Student: The target is quinol monooxygenase YgiN from Fodinibius, with this sequence: MKNSDLVIMTTAEAKPGKQKTVQQALRDVAKAARSQSGCIEYNVFRSAENPAVTVNFERWGSKEERDTFLASEDVKKFASAVSDGFVESPQPVSYEILEEA

The starting nanobody is: QLQLQESGPGLVKPSETLSLTCTVSGGSVNGLYLFWGWIRQPPGKGLEWIGHIYDNVATEYEPSLENRVTISVDTSKNQFSLKLSSVTAADTAVYYCARGITADYYDHRGQGTLVTVSS

Predicted starting complex, target first:
Amino acid sequence: MKNSDLVIMTTAEAKPGKQKTVQQALRDVAKAARSQSGCIEYNVFRSAENPAVTVNFERWGSKEERDTFLASEDVKKFASAVSDGFVESPQPVSYEILEEA
Amino acid sequence: QLQLQESGPGLVKPSETLSLTCTVSGGSVNGLYLFWGWIRQPPGKGLEWIGHIYDNVATEYEPSLENRVTISVDTSKNQFSLKLSSVTAADTAVYYCARGITADYYDHRGQGTLVTVSS
């Protein structure tokens, strides 16, 4: 694991009645991401305390590779299908590795 | 509540660059799965789509304007902007910024700002 890797975490909350649809779409995006060049990890976790809440954990070799994925037709179609299903639009946050491997 | 407000010079000289900023409040331009767009209405005409930026990374522009248009985001100011270069009188219009949750439909729009291209 390299400190130069791009690490992104995004917390999302599904609206009441939208959990299944939104969380299936998030799993589908994760599957599409994992097939992309430069995607090192892409995991979706659901909160054990509140099942409407998920966290996406992403690791990419570069910002450019993630940007290419985000611009893809797959992501655009998912966005159109699910963006109304979130309490508010998810905010991606960048992280740095704090440890030495 | 989400609000969009256009700002910029109301008068631009021919051949110069039209530059507008949209300030977003009650929401974030850095949110995923959102489209931030610009549209305009020339005097006596219908609405014309200029372009949008999606997830802060992907731009799509009206093909006839593509060579003159840049749309960008400033997340630190919660703003997105339009630059339209080499303007002529044909670019005189009311300009609106907008947000959409799909590529085909804007669900929020600013009040619009008139930009006149004249000497």

Tutor: Every structure and binding outcome here is a prediction, with no experimental measurement behind it.

Student: Numbering sequentially along each chain, the first variant changes the binder's Asn30 to Gly, in CDR1. What happens?

Tutor: Predicted binding is much weaker than for the start, which remains the working design. Asn30 only brushes the target's Gln91 and Pro92, yet the glycine variant has no reliable placement on the target. Such light contacts don't explain the loss, though glycine may make the loop too flexible.

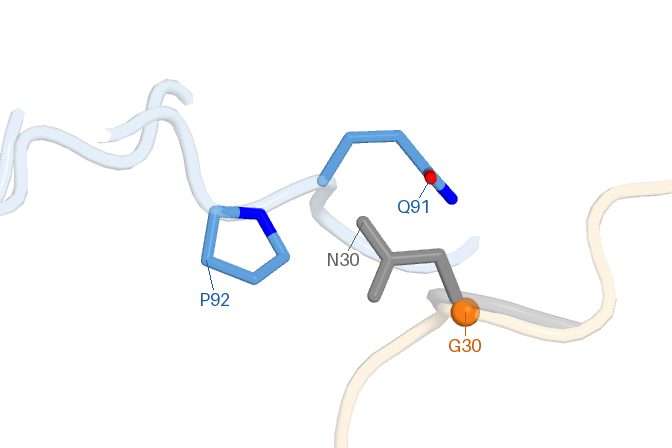
Asn30 to Gly, overlaid on the earlier pose, with the old side chain in gray, the new residue in orange and target Gln91 and Pro92 in blue. Each close-up shows one of several predicted models, with close polar atoms joined by dashes; the text goes by what most predictions agree on, which may be fewer bonds.

Student: What about Val57 to Tyr in CDR2, together with Ile101 to Arg in CDR3?

Tutor: The pair is computed to be strongly unfavorable and is dropped. Val57 rests against the target's helical Asp67, Leu70 and Ala71, while Ile101 touches target Asp84 and hydrogen-bonds through its backbone to Ser83. No convincing complex emerges with the replacements. Both are larger and might crowd the interface, but either could be responsible.

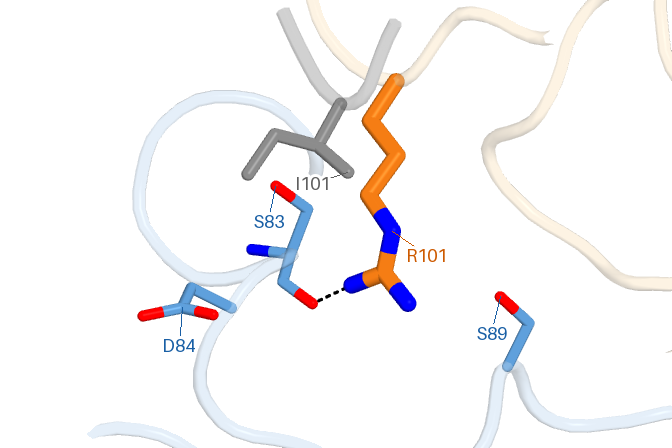
Ile101 to Arg, with target Ser83, Asp84 and Ser89.

Student: How does Tyr54 to Phe, in CDR2, fare?

Tutor: Predicted binding is improved, and this becomes the working design. Tyrosine lies against Val75, Lys76 and Ala79 on a target helix and hydrogen-bonds to the Val75 backbone. Phenylalanine gives up that bond but keeps all three neighbors. The ring seems to be the useful part, and the hydroxyl's bond may not repay the cost of taking it out of water.

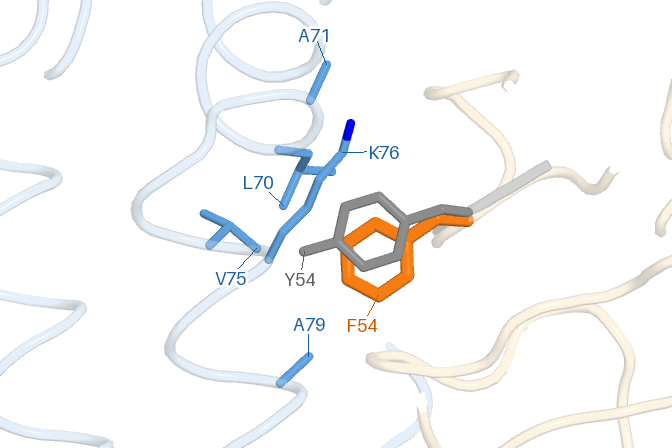
Tyr54 to Phe, beside target Val75, Lys76 and Ala79.

Student: With Phe54 in place, what do Leu32 to Ile and Tyr33 to Gly do in CDR1?

Tutor: That variant is far inferior by the score. Leu32 makes a backbone-to-backbone hydrogen bond with target Pro90 and leans on Pro92. Tyr33 spans the target's Val75, Phe78, Ala79, Phe86 and Pro90. After both mutations, the binder can't be positioned with confidence. Stripping the ring from that hydrophobic patch is a plausible cause, though the isoleucine may contribute.

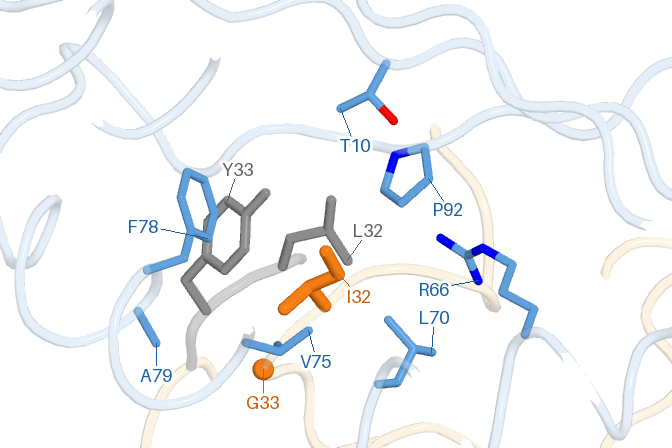
Leu32 to Ile and Tyr33 to Gly, with target residues including Val75, Phe78, Ala79 and Pro92.

Student: And Leu32 to Asn alone?

Tutor: Predicted binding is sharply reduced, so leucine stays. No dependable bound arrangement remains. Asparagine could in principle keep the backbone bond to target Pro90, which points to the side chain: a polar amide is probably a poor partner for the nonpolar ring of target Pro92.

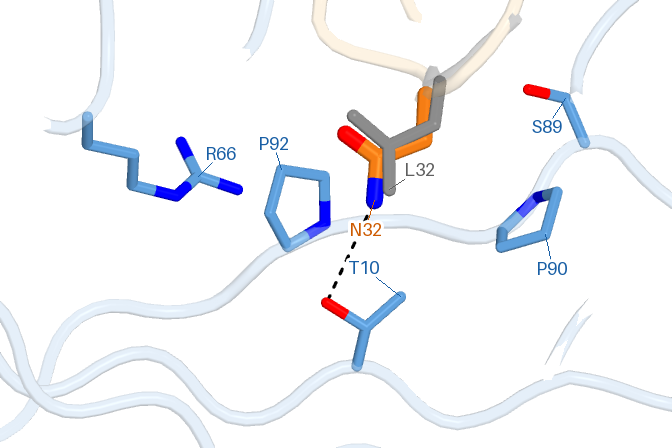
Leu32 to Asn, near target Ser89, Pro90 and Pro92.

Student: What comes of changing the binder's Asn30 to Lys?

Tutor: Predicted binding is essentially unchanged, and the working design keeps asparagine. Both side chains just graze the target's Pro90, Gln91 and Pro92. Elsewhere, binder Ile101 picks up a contact with target Ser83, to no evident benefit. Since position 30 accepts lysine but not glycine, it may matter more for loop shape than for a particular contact.

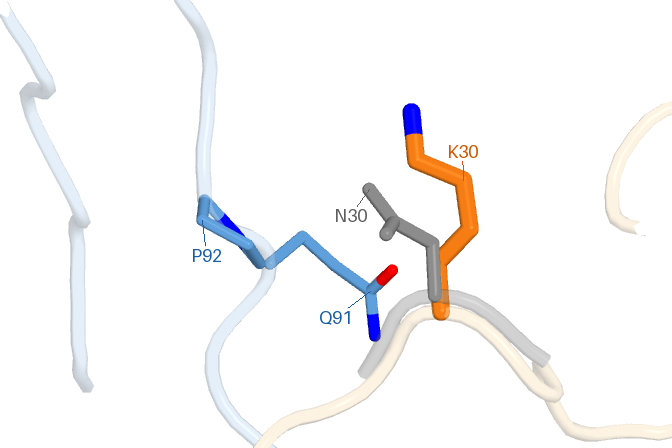
Asn30 to Lys, next to target Gln91 and Pro92.

Student: Suppose the binder combines Phe54 to Met with Ile101 to Tyr.

Tutor: The result is about level by the score, and neither mutation is carried forward. Methionine keeps the contact with target Lys76 but loses Val75 and Ala79. Tyrosine reaches target Ser83 as well as the Asp84 that isoleucine touches. A loss and a gain may cancel, or both changes may matter little.

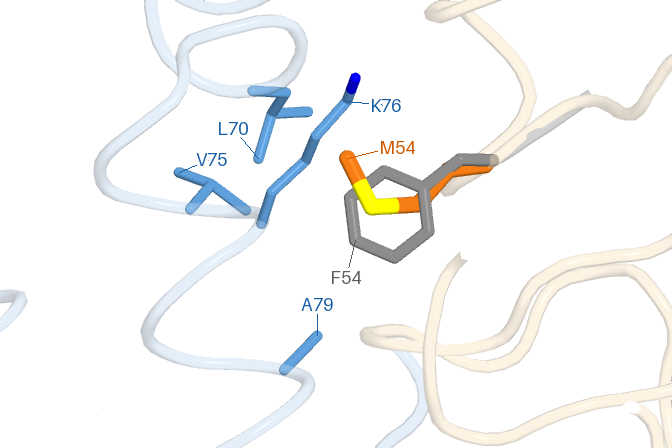
Phe54 to Met, with target Leu70, Val75, Lys76 and Ala79.

Student: What does Val57 to Arg do in CDR2?

Tutor: It is computed to be highly unfavorable. In the working design, valine sits against target Asp67 and Leu70, whereas arginine leaves no trustworthy model of the complex. One might expect a salt bridge with Asp67, but the site seems to suit a compact nonpolar group better than a long, charged one.

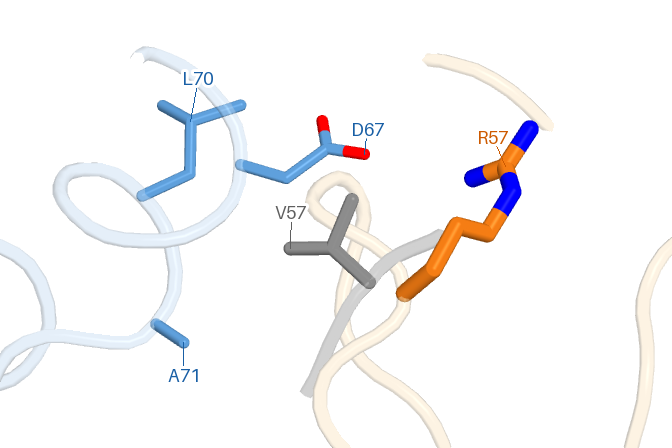
Val57 to Arg, overlaid on the earlier pose, with target Asp67, Leu70 and Ala71.

Student: In CDR1, how about Asn30 to Val plus Gly31 to Ser?

Tutor: Predicted binding is far weaker, so both are set aside. The original residues only skim the target loop from Ser89 to Pro92, and those contacts don't account for the variant having no clear binding position. Branched valine might distort the backbone, or position 31 might need a shape that glycine adopts most easily.

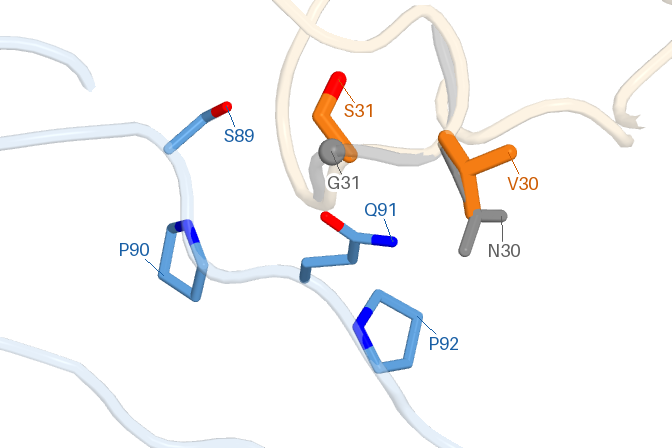
Asn30 to Val and Gly31 to Ser, overlaid on the earlier pose, along target Ser89 to Pro92.

Student: Next is Phe35 to Tyr in CDR1, with Ile101 to Thr in CDR3.

Tutor: This variant is superior by the score, and both mutations join Phe54 in the working design. Phe35 has no consistent target contact, while tyrosine just reaches target Lys76. At 101, isoleucine's contact with target Asp84 gives way to threonine touching and hydrogen-bonding to Ser83. A small hydroxyl-bearing residue plausibly suits that polar loop, but the gain can't be assigned to either mutation alone.

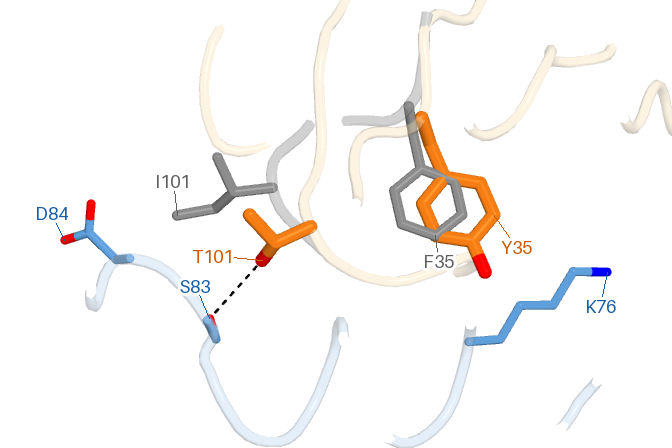
Phe35 to Tyr and Ile101 to Thr, with target Lys76, Ser83 and Asp84.

Student: What is the effect of Tyr33 to Asn on that binder?

Tutor: Predicted binding is greatly reduced. Tyrosine covers the target's Val75, Ala79, Phe86 and Pro90, bridging a helix and a loop, and with asparagine the binder's placement becomes uncertain. A short amide probably can't cover so much hydrophobic surface. Here a single mutation shows how much position 33 matters.

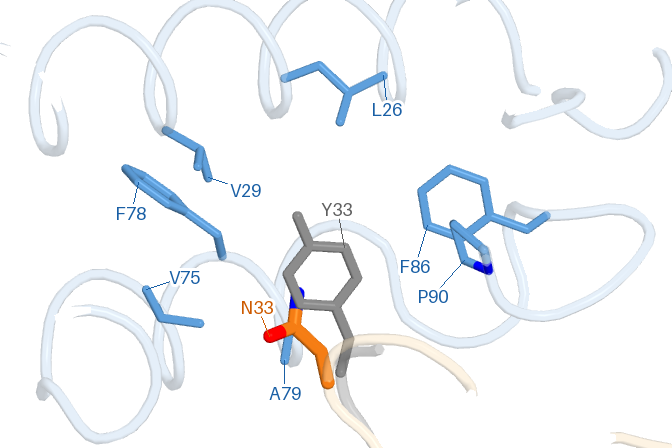
Tyr33 to Asn, overlaid on the earlier pose, among target Val75, Phe78, Ala79, Phe86 and Pro90.

Student: And Ser28 to Asp with Leu32 to Phe, both in CDR1?

Tutor: Together they are computed to be very unfavorable. Ser28 lightly touches target Ser89 and Gln91, and Leu32 holds its usual place at target Pro90 and Pro92. The variant yields no credible complex. Phenylalanine may be too bulky there, or aspartate's charge may be unwelcome, and this pair can't separate the two.

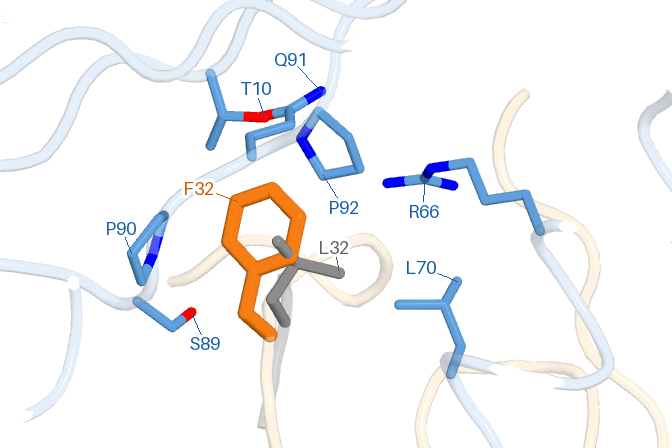
Leu32 to Phe, overlaid on the earlier pose, with target residues including Pro90, Gln91 and Pro92.

Student: How does the binder respond to Gly31 to Asp alone?

Tutor: It is much inferior by the score, so glycine stays. Gly31 makes only glancing contact with target Ser89, Pro90 and Gln91, but with aspartate no binding mode is well defined. Both variants that replace this glycine fare badly, which suggests either little room for a side chain or a backbone turn that depends on glycine.

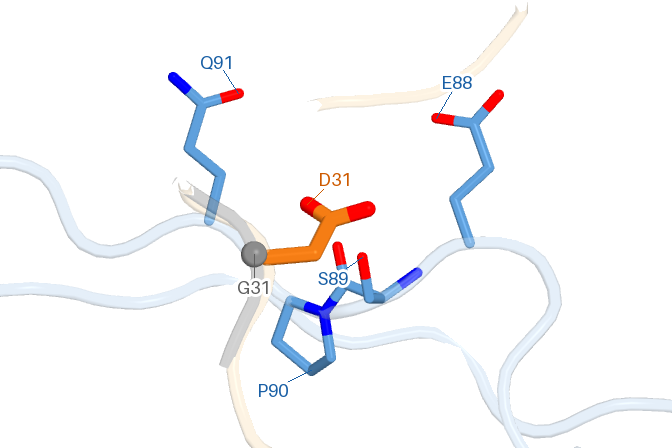
Gly31 to Asp, overlaid on the earlier pose, beside target Glu88 to Gln91.

Student: What about Tyr35 to Glu in CDR1, combined with Val57 to Arg in CDR2?

Tutor: Predicted binding is much weaker. Tyr35 is in faint contact with target Lys76, and Val57 nestles against target Asp67, Leu70 and Ala71. The new charges look complementary to Lys76 and Asp67, yet no reliable complex results. Arginine at 57 is already damaging on its own in an earlier design, so this says little about the glutamate.

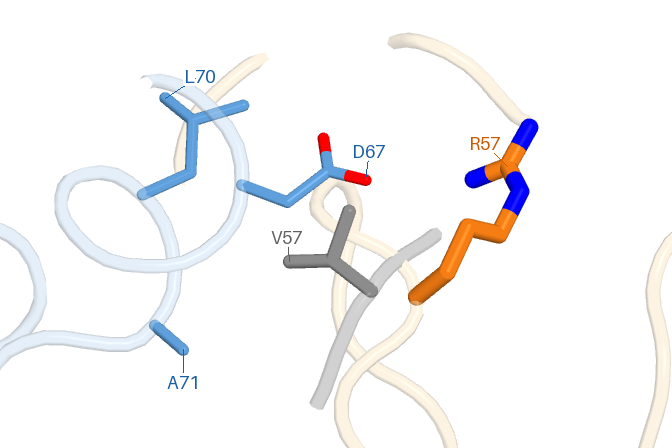
Val57 to Arg, superimposed on the earlier pose, near target Asp67, Leu70 and Ala71.

Student: What happens with Asp55 to Asn, in CDR2?

Tutor: The mutation is computed to be favorable and enters the working design. Aspartate hardly engages target Leu70 and Val75, whereas asparagine settles against Leu70 and hydrogen-bonds to its backbone. The two are similar in size, but an amide can donate a hydrogen bond to a backbone carbonyl and a carboxylate cannot. Removing a charge beside nonpolar residues probably helps too.

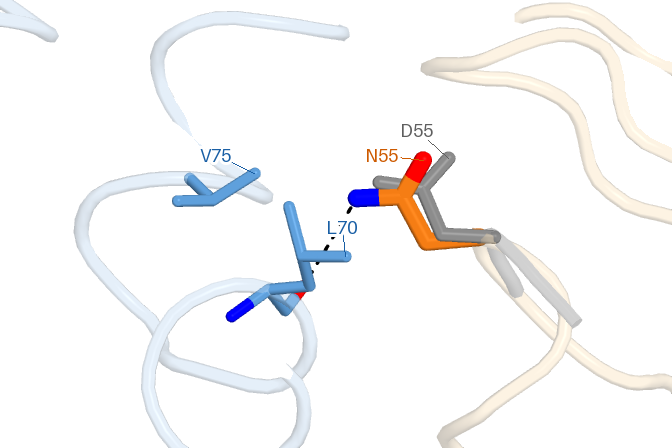
Asp55 to Asn, with target Leu70 and Val75.

Student: From there, how do Leu32 to Gly and Thr101 to Ile affect the binder?

Tutor: Predicted binding is reduced, and neither is kept. Glycine preserves the backbone bond to target Pro90 but loses the contact with Pro92. Isoleucine touches target Asp84 in addition to Ser83. Elsewhere, binder Tyr33 loses target Phe86 and Pro90, and binder Asn55 loses its bond to target Leu70. Leucine may help seat the wider interface, although the effects of the two mutations are mixed. The drop is milder than with asparagine at 32, so a polar side chain there may cost more than having none.

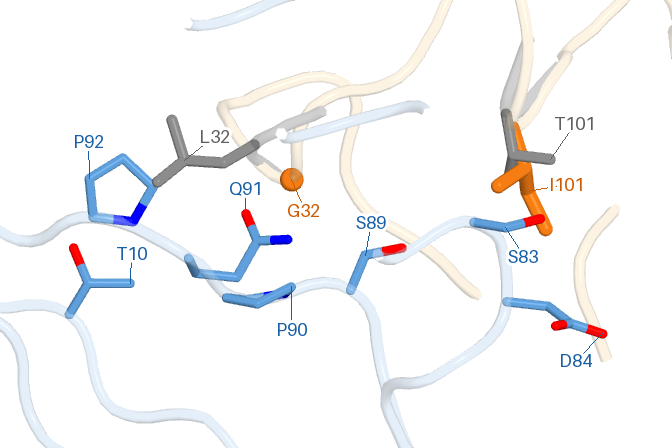
Leu32 to Gly and Thr101 to Ile, with target residues including Ser83, Asp84, Pro90 and Pro92.

Student: And Tyr33 to Phe, in CDR1?

Tutor: Predicted binding is about the same, so the working design retains tyrosine. Phenylalanine still meets the target's Val75, Ala79, Phe86 and Pro90, losing only Phe78. Set beside the asparagine result, this suggests that the aromatic ring does the work and the hydroxyl is dispensable.

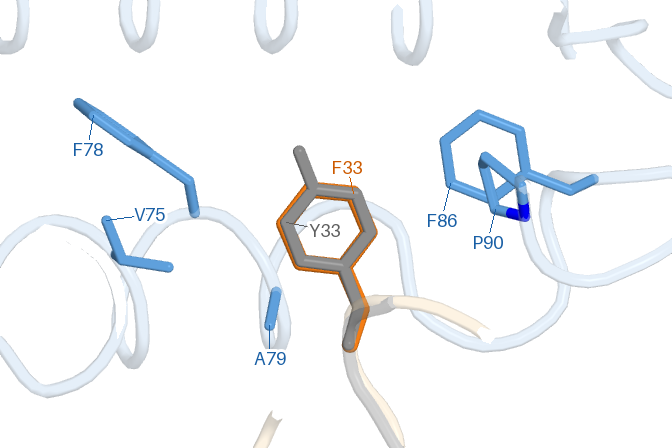
Tyr33 to Phe, among target Val75, Phe78, Ala79, Phe86 and Pro90.

Student: Which design ranks highest overall?

Tutor: The one carrying Phe35 to Tyr, Tyr54 to Phe, Asp55 to Asn and Ile101 to Thr. Its predicted binding is much stronger than that of the start, though confidence in the modelled interface is only moderate. Its sequence is: QLQLQESGPGLVKPSETLSLTCTVSGGSVNGLYLYWGWIRQPPGKGLEWIGHIFNNVATEYEPSLENRVTISVDTSKNQFSLKLSSVTAADTAVYYCARGTTADYYDHRGQGTLVTVSS

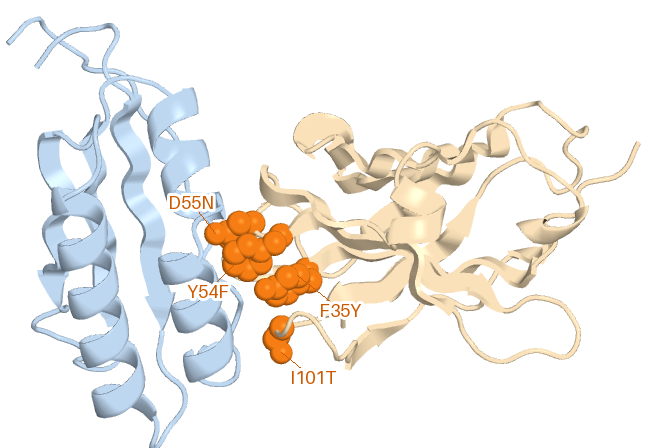
The whole final complex, with the target in pale blue, the binder in pale orange and the side chains that differ from the start as orange spheres.

Student: So what does this target want from a binder?

Tutor: The predictions favor a largely nonpolar interface carried by CDR1 and CDR2. In CDR1, that means tyrosine or phenylalanine at 33, over the target's patch of Val75, Ala79, Phe86 and Pro90. Beside it, leucine at 32 bonds through its backbone to target Pro90 and rests on Pro92. Glycine at 31 and asparagine or lysine at 30 probably support the loop's shape.

In CDR2, they favor phenylalanine at 54 against target Val75, Lys76 and Ala79, a neutral amide at 55 for the backbone of target Leu70, and compact valine at 57. Tyrosine at 35 and threonine at 101, near target Lys76 and Ser83 respectively, are favored as a pair.

The clearest things to avoid in the binder are glycine at 30, aspartate at 31, asparagine at 32 or 33, and arginine at 57, each of which sharply weakens predicted binding by itself. A nearby opposite charge on the target is not enough to justify a charged residue, and light contact does not make a position safe to change.